The target is an EfeO-type cupredoxin-like domain-containing protein from Chromobacteriaceae.

Target sequence: MRTLLASALMVFAVSSYAADADSFTLNLTDKGFEPASLEVPAGKPFKVMVNNQTKKTAEFESKQLHKEKVVAAGKSVSVSFAALKAGTYNFVDEYNEDKAKGTIVAK

Starting antibody Fv, numbered sequentially along each chain: VH: QVQLVQSGAEVKKPGASVKVSCKASGYTFTDYFLHWVRQAPGQGLEWMGRINPDSGSAKYAPRLQDRVTMTRDTSTSTVYMELSSLRSEDTAVYYCARLDLVSEDVGDYWGQGTTVTVSS VL: DVVMTQSPLSLPVTLGQPASISCKSSQSSPDGDNDQQMNWFQQRPGQSPRRLIYEGYKRDSGVPDRFSGSGSGTDFTLKISRVEAEDVGVYYCMQKSFGRFTFGQGTRLEIK

In silico complex, binder last:
Amino acid sequence: MRTLLASALMVFAVSSYAADADSFTLNLTDKGFEPASLEVPAGKPFKVMVNNQTKKTAEFESKQLHKEKVVAAGKSVSVSFAALKAGTYNFVDEYNEDKAKGTIVAK
Amino acid sequence: QVQLVQSGAEVKKPGASVKVSCKASGYTFTDYFLHWVRQAPGQGLEWMGRINPDSGSAKYAPRLQDRVTMTRDTSTSTVYMELSSLRSEDTAVYYCARLDLVSEDVGDYWGQGTTVTVSS
Amino acid sequence: DVVMTQSPLSLPVTLGQPASISCKSSQSSPDGDNDQQMNWFQQRPGQSPRRLIYEGYKRDSGVPDRFSGSGSGTDFTLKISRVEAEDVGVYYCMQKSFGRFTFGQGTRLEIK
């Protein structure tokens, strides 16, 4: 009984550990990024899963954040970010800059 | 299947311009960037720039950006590279290439190369 | 601007022996991501270049498993575990950064 309770608490603690709070989702569709404005906590590192739901190669790119990551059609990639100061940071899909733009807003 | 066929060899004088064509076939022309890479005799590869055939937008190597222009004609699936104010050091083989750097299923494709000779 | 420095520039190798080519970028990875923007190309005598390795270590289709890429940060290596006669040519590293490509100087591999 002692080992089961300890294991359940360890699993529950890991499950309840802020995994979802430090991971965000960004969908690239034929209409652009969804959401176009992604809110994140300022001062904490985070990850963004970029899901390319289009039929073309795309690239998540932000010169402000020094990030570029190519995402094959129909695939997903994870982009890691250091803690940001509060502010607004631009990103684009390099392959479709006119239609696929967005912002990360750190608050 | 995928083919990139370039225009023929050119001989130019210093100060002239050259325009090399690259006709793409076997895929949807507007779905992939096309790159230009040159190679002087006995020398290495030098990336010159790339064009997005869908929008016509191009990025150039900083060293060449004042002299190079890349354009396309979607009706003929053709990309053009024009280099102006030619110098003897512009003597090279010029390649167009379709490079997809993240997908093993797509691969890379290179044109046959176009020799441009600049001599006084 | 990024500068890619290869060594050695000339690499004579005995058939069946390993070969190793080093490439150093003047610039740290621009995106801070763990993924690499490093590529390796082969150019056989009289031919157009051909991609061997993308994303630092992934072999392109049809590339023999005797070729491998490794490295991180600014330092990358292409290895050939056992050199064959068909491997004669010039090898280039290339780094992609914000839509621009930069090639190394090339390493000429020859059979002794």
């Amino acid at each position: 009984m002692r080992t089961l309770l300890a294991s359940a608490l360890m699993v529950f603690a890991v499950s309840s550990y802020a995994a979802d709070a430090d991971s965000f989702t960004l969908n690239l569709t034929d209409k652009g990024f969804e959401p176009a404005s992604l809110e994140v906590p300022a001062g904490k590192p985070f990850k963004v899963m970029v899901n390319n739901q289009t039929k073309k190669t795309a690239e998540f790119e932000s010169k402000q954040l020094h990030k570029e990551k190519v995402v094959a059609a129909g695939k997903s990639v994870s982009v890691s970010f250091a803690a940001l100061k509060a502010g607004t940071y631009n990103f684009v899909d390099e392959y479709n800059e006119d239609k696929a733009k967005g912002t990360i807003v750190a608050k | 299947q995928v083919q990139l066929v370039q225009s023929g060899a050119e001989v130019k004088k210093p100060g002239a311009s050259v325009k090399v064509s690259c006709k793409a076939s076997g895929y949807t022309f507007t779905d992939y960037f096309l790159h230009w890479v040159r190679q002087a005799p006995g020398q290495g590869l030098e990336w010159m720039g790339r064009i997005n055939p869908d929008s016509g937008s191009a990025k150039y190597a900083p060293r060449l950006q004042d002299r190079v222009t890349m354009t396309r004609d979607t009706s003929t699936s053709t990309v053009y590279m024009e280099l102006s104010s030619l110098r003897s050091e512009d003597t090279a083989v010029y390649y167009c290439a379709r490079l997809d750097l993240v997908s093993e299923d797509v691969g890379d494709y290179w044109g046959q190369g176009t020799t441009v000779t600049v001599s006084s | 601007d990024v500068v890619m420095t290869q060594s050695p520039l000339s690499l004579p190798v005995t058939l069946g022996q390993p070969a190793s080519i080093s490439c150093k970028s003047s610039q740290s990875s621009p995106d801070g991501d763990n993924d690499q923007q490093m590529n390796w190309f082969q150019q056989r005598p009289g031919q157009s270049p051909r991609r061997l390795i993308y994303e630092g270590y992934k072999r392109d289709s049809g590339v023999p498993d005797r070729f491998s890429g490794s490295g991180s940060g600014t330092d990358f290596t292409l290895k050939i575990s056992r050199v064959e006669a068909e491997d004669v040519g010039v090898y280039y590293c290339m780094q992609k950064s914000f839509g621009r490509f930069t090639f190394g100087q090339g390493t000429r591999l020859e059979i002794k």

All structures and binding effects described here are computed, not measured.

## Trial 1

Do VH F33I and N52K with VL K96S and S97N reduce affinity for the target?

Prediction: Yes, affinity seems to decrease sharply. In the starting design, VH Phe33 rests against target Glu94 and Tyr95, and VL Lys96 forms salt bridges with target Glu59 and Glu68. The other two positions make only glancing contact. The variant cannot be placed reliably, so the lost ring and charge are only suspected causes.

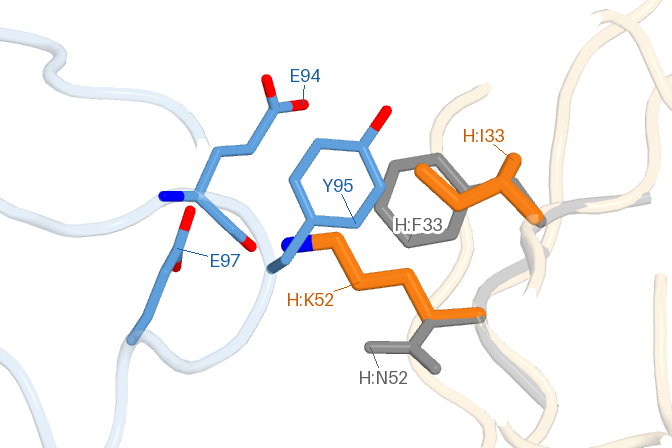
VH N52K and F33I are overlaid on the earlier pose near target Glu94, Tyr95 and Glu97, with old side chains gray, new ones orange and target residues blue. Here and below, any dashes link polar atoms that lie close in one sampled model; only those that persist from model to model count as bonds in the text.

## Trial 2

Is binding diminished in the variant with VH R50Y and VL D33P, D35L and F98M?

Prediction: Yes, greatly diminished. No dependable complex emerges. The mutations remove the charges behind two salt bridges, VH Arg50 to target Glu94 and VL Asp33 to target Lys69. Flexible methionine may also be a poor substitute for VL Phe98, which nestles among target Glu61, Lys63, His66, Lys67 and Glu68.

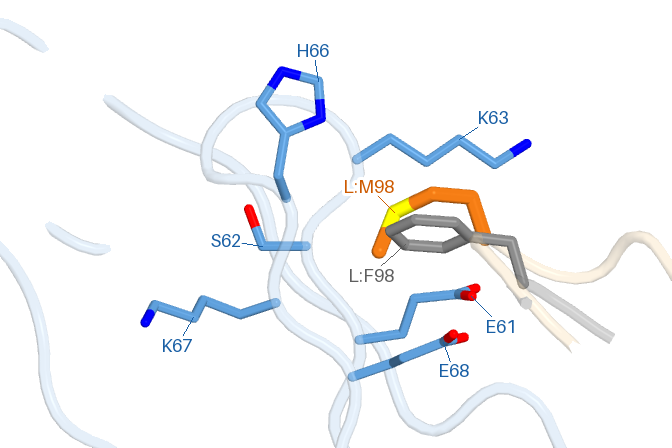
VL F98M is shown with target Glu61 to Lys63 and His66 to Glu68.

## Trial 3

Can the VL P30F, N34G, D35Q and S97R variant out-bind the best design so far?

Prediction: No, it roughly ties. Where VL Asp35 has no lasting contact, Gln35 lies against target Lys69 and Val70 and hydrogen-bonds to the latter's backbone. VL Asp33 gains contacts with target Val79 and Ser80, while VL Phe30 loses proline's faint ones. The additions bring no clear benefit, and the starting design stays.

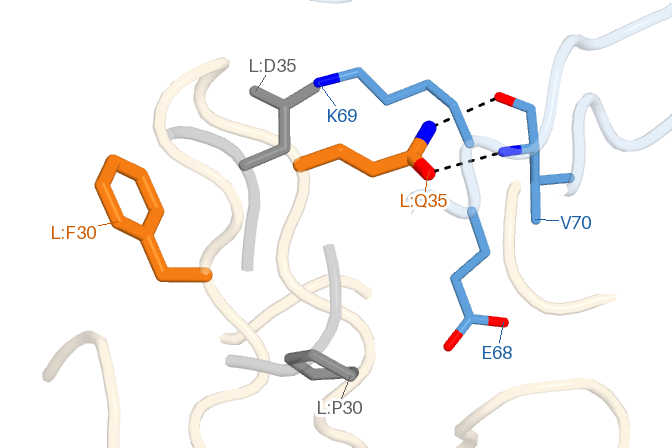
VL D35Q and P30F appear with target Glu68, Lys69 and Val70.

## Trial 4

Do VL P30W and S97K reduce the binder's affinity?

Prediction: No, affinity seems steady. The broad ring of VL Trp30 leans on target Lys67, which proline only grazes, and VL Lys97, like serine, hardly meets target Glu68. VL Gln36 gains contact with target Lys69 as VH Asp31 loses it with target Lys56. Gains and losses may cancel, and neither mutation is kept.

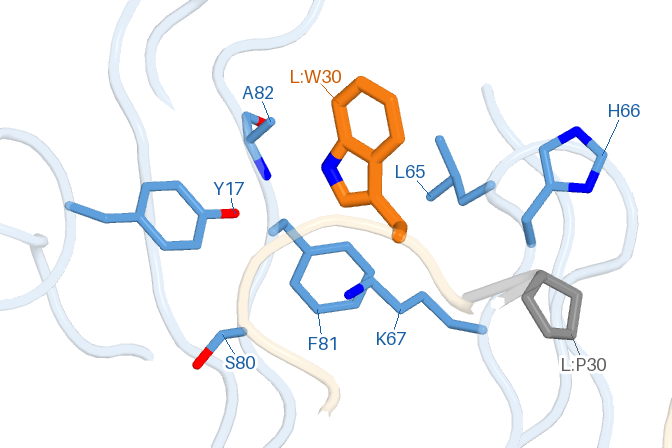
VL P30W is shown near target His66, Lys67 and Ser80 to Ala82, with the old binder overlaid on the new pose.

## Trial 5

Is binding diminished in the VH F33V and VL F98Y variant?

Prediction: Yes, severely diminished. Both phenylalanines normally sit against the target. Valine may be too short to reach target Glu94 and Tyr95, while tyrosine adds a hydroxyl that needs room and a polar partner. With no trustworthy structure and both mutations made together, neither can be singled out.

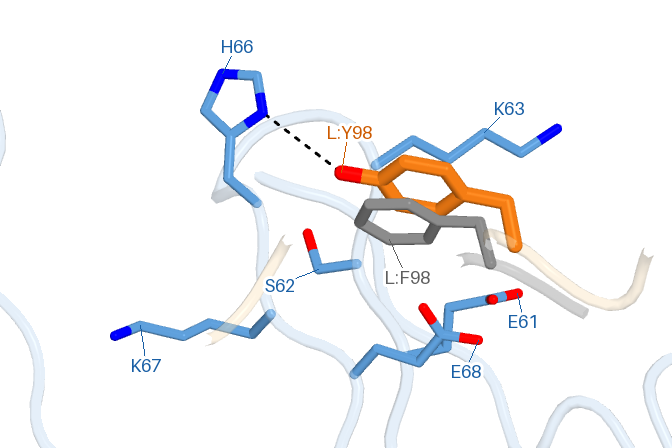
VL F98Y is drawn beside target Glu61 to Lys63 and His66 to Glu68.

## Trial 6

Can VH T30E with VL D35E, K96H and F98R out-bind the best design so far?

Prediction: No, it falls far short. Its placement is uncertain, but mostly neutral histidine is unlikely to sustain the salt bridges from VL Lys96 to target Glu59 and Glu68. Arginine at VL 98 would also replace a well-seated ring with a positive charge near target Lys63.

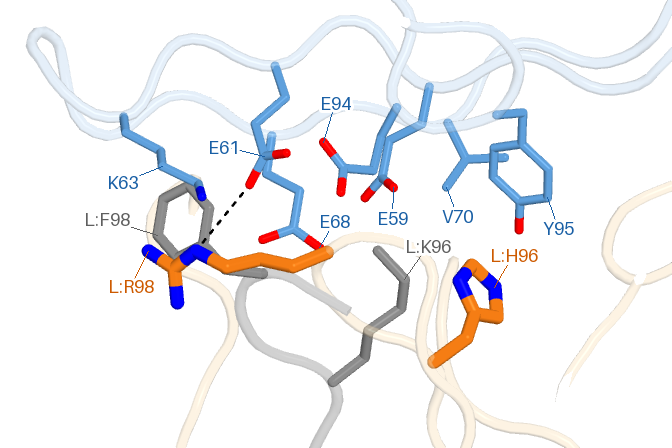
VL F98R and K96H appear with target residues including Glu59, Glu61, Lys63 and Glu68.

## Trial 7

Do VH T30A, F33V, D54Y and K59I reduce affinity?

Prediction: Yes, affinity seems to drop steeply. The variant has no reliable bound structure. Along with the VH Phe33 ring, it gives up the charges pairing VH Asp54 with target Lys56 and VH Lys59 with target Glu94. Any relief from removing a positive charge near target Lys63 apparently fails to compensate.

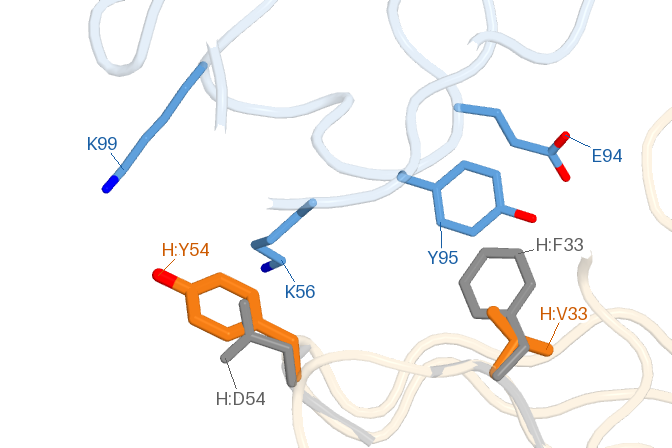
VH D54Y and F33V are overlaid on the earlier pose beside target Lys56, Glu94, Tyr95 and Lys99.

## Trial 8

Is binding diminished in the VH R50Y and VL D31R variant?

Prediction: Yes, heavily diminished. Tyrosine cannot reproduce the salt bridge from VH Arg50 to target Glu94. VL Asp31 shares a backbone hydrogen bond with target His66 and lies against target Lys67, which could repel an arginine. Both explanations are inferences, since the variant's position is unresolved.

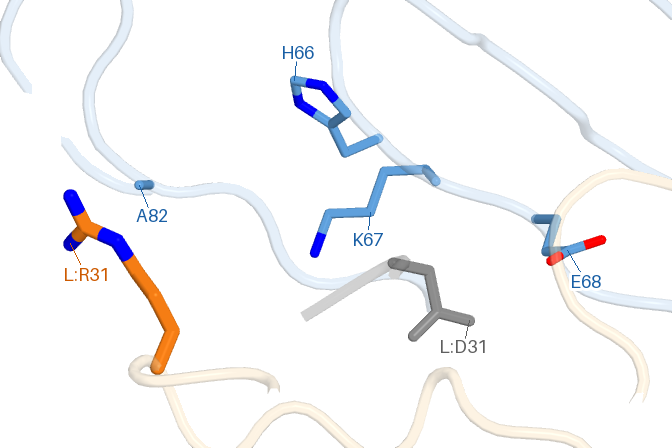
VL D31R is overlaid on the earlier pose near target His66, Lys67, Glu68 and Ala82.

## Trial 9

Can the VL P30Y and D33L variant out-bind the best design so far?

Prediction: No, it about ties. VL Leu33 loses aspartate's salt bridge to target Lys69, while VL Tyr30 settles against target His66 and VL Gln36 reaches target Val70. That bridge therefore seems dispensable, or replaceable by the new packing. The starting design stays.

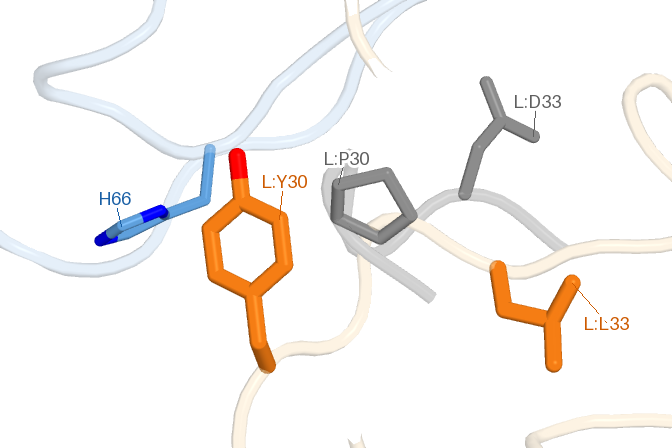
VL P30Y and D33L are shown with target His66, with the old binder overlaid on the new pose.

## Trial 10

Do VH F33L and N52Q with VL D31N and K96N reduce affinity?

Prediction: Yes, affinity seems to decrease greatly. The asparagines remove a negative charge beside target Lys67 and a positive one paired with target Glu59 and Glu68. Leucine keeps VH 33 hydrophobic but offers no flat ring to target Tyr95. Any of these could matter, and no convincing complex is available to inspect.

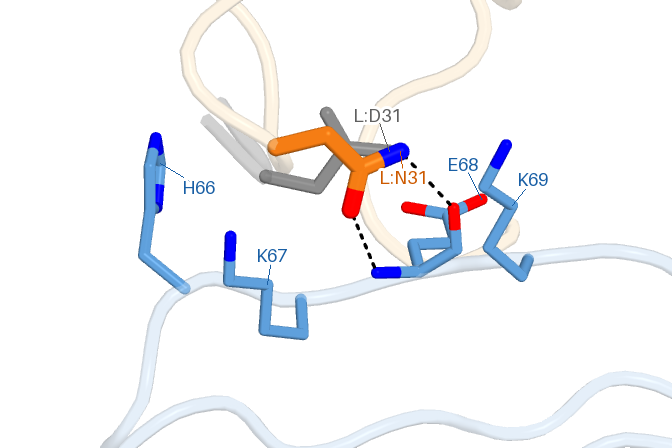
VL D31N appears beside target His66 to Lys69.

## Trial 11

Is binding diminished in the VL P30V and G32D variant?

Prediction: No; it is enhanced. This becomes the best design so far, and both mutations carry forward. Like their predecessors, the new residues only brush the target, VL Val30 at His66 and Glu68, and VL Asp32 at Lys67 and Ser80. VL Asp33 and Gln36 now press against target Lys69. An extra acid may suit these lysines, and replacing proline and glycine may reshape the loop, but the contacts do not fully explain the gain.

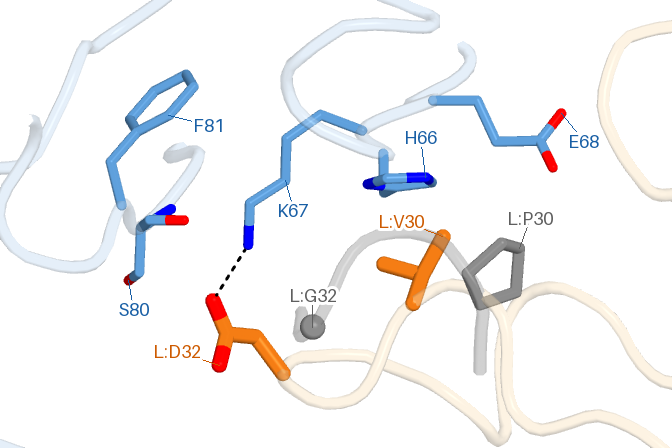
VL P30V and G32D are shown near target His66 to Glu68, Ser80 and Phe81, with the old binder overlaid on the new pose.

## Trial 12

Can VH T30Y and F33L with VL S97Y and F98Y out-bind the best design so far?

Prediction: No, it falls far short. VH Leu33 keeps contact with target Tyr95 but loses Glu94. VL Tyr98 retains its backbone hydrogen bond to target Glu68, yet trades packing against target Lys67 and Glu68 for Ser62. The other two tyrosines add no firm contact. One or both phenylalanines probably fit in a way that even close relatives cannot match.

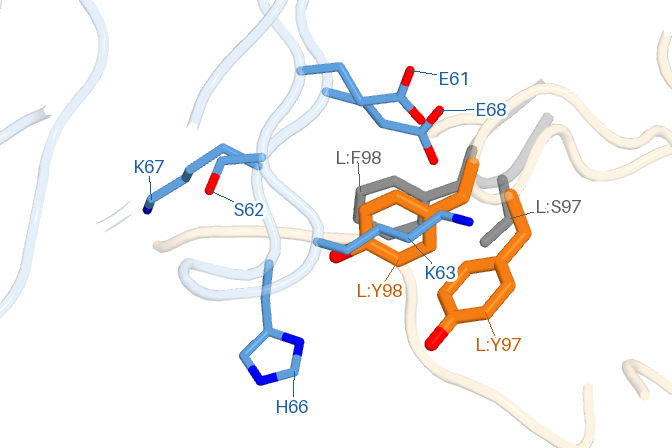
VL F98Y and S97Y appear with target Glu61 to Lys63 and His66 to Glu68.

## Trial 13

Does VH T30G with VL Q36F, S97Y and G99I reduce affinity?

Prediction: Yes, affinity seems to decrease. VL Phe36 loses glutamine's contact with target Lys69, and VL Ile99 skims only target Glu94, where glycine also skims Glu61 and Glu68. Packing also disappears between VL Asp33 and target Lys69, and between VL Phe98 and target Lys67. The added bulk may unsettle these VL loops.

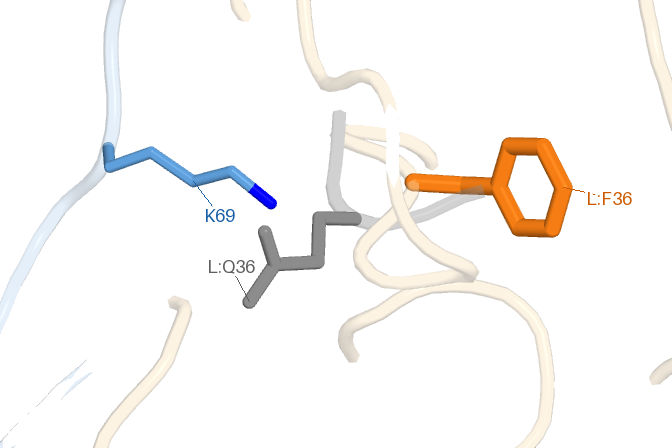
VL Q36F is shown with target Lys69.

## Trial 14

Is binding diminished in the variant with VH D31Y and V106E and VL D35Q and Q37L?

Prediction: No; it is enhanced. All four mutations join the best design so far. VH Tyr31 spans target Lys55 and Lys56, where aspartate meets only Lys56, plausibly because a ring can lie along lysine's hydrocarbon stem. VL Asp31 gains a salt bridge to target Lys69 as VL Gln36 loses its contact there, and VL Asp33 reaches target Val79 and Ser80. VL Gln35 merely grazes target Lys69, and VH Glu106 and VL Leu37 make no lasting contact. Indirect effects are possible, so no single mutation earns the credit.

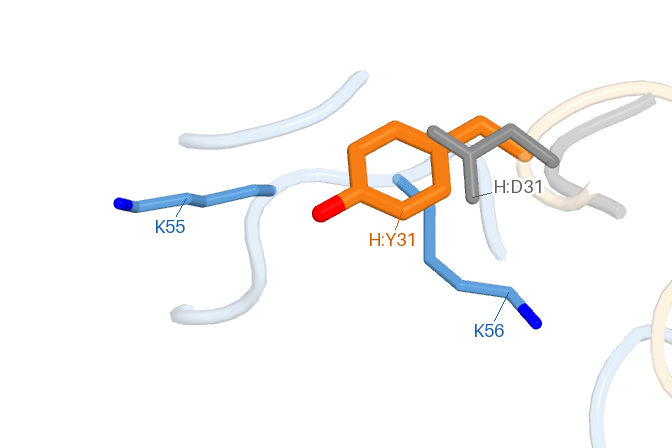
VH D31Y appears beside target Lys55 and Lys56.

## Trial 15

Can the VH Y31S, N52E, V102L and E104W variant out-bind the best design so far?

Prediction: No, it falls short by a wide margin. Serine removes the ring lying on target Lys55 and Lys56. VH Asn52 by now hydrogen-bonds to the backbone of target Tyr95, and glutamate would bring a negative charge near target Glu94. Leucine might crowd target Val70, where VH Val102 rests. Without a reliable structure, these remain possibilities.

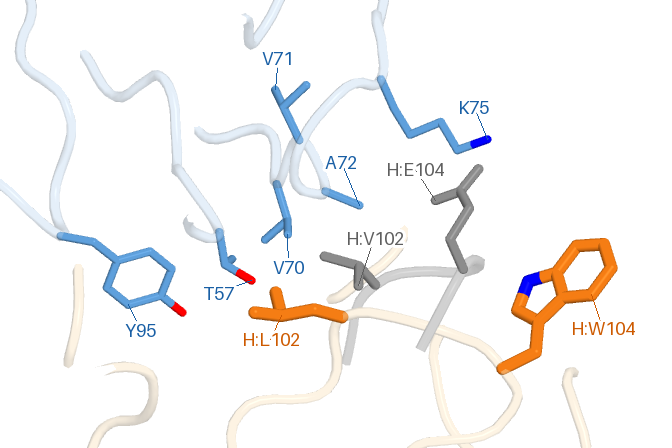
VH V102L and E104W are shown with target residues including Thr57, Val70 and Tyr95.

## What does this target want from a binder?

The best design overall comes from trial 14 and carries VH D31Y and V106E with VL P30V, G32D, D35Q and Q37L. It is predicted to bind far better than the start, with moderate confidence in the modelled interface.

Final sequence: VH: QVQLVQSGAEVKKPGASVKVSCKASGYTFTYYFLHWVRQAPGQGLEWMGRINPDSGSAKYAPRLQDRVTMTRDTSTSTVYMELSSLRSEDTAVYYCARLDLVSEDEGDYWGQGTTVTVSS VL: DVVMTQSPLSLPVTLGQPASISCKSSQSSVDDDNQQLMNWFQQRPGQSPRRLIYEGYKRDSGVPDRFSGSGSGTDFTLKISRVEAEDVGVYYCMQKSFGRFTFGQGTRLEIK

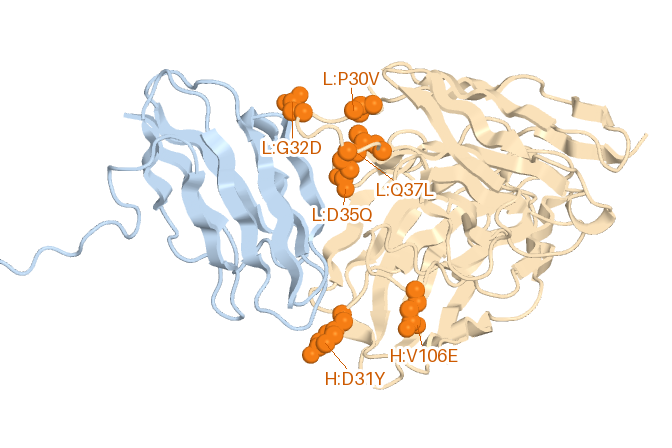
The final complex shows the target in pale blue and the binder in pale orange, with side chains that differ from the start as orange spheres.

The predictions favor phenylalanine at VH 33, against target Glu94 and Tyr95, and at VL 98, among target Glu61, Lys63 and His66 to Glu68. Around these they favor complementary charges: VH Arg50 and Lys59 for target Glu94, VH Asp54 for target Lys56, and VL Lys96 for target Glu59 and Glu68. Every variant altering any of these is predicted to bind far worse, although none is tested alone.

The favored design also offers an acidic VL loop, with Asp31 and Asp33 pairing with target Lys69 and Asp32 with target Lys67. In VH, it has aromatic Tyr31 on target Lys55 and Lys56, neutral Asn52 at the target Tyr95 backbone, and compact Val102 on target Val70.

The predictions argue against replacing the two phenylalanines, even conservatively, removing the central salt bridges, or adding like charges beside the target's. Large rings at VL 30 and positive charges at VL 97 bring no evident gain in the combinations tried.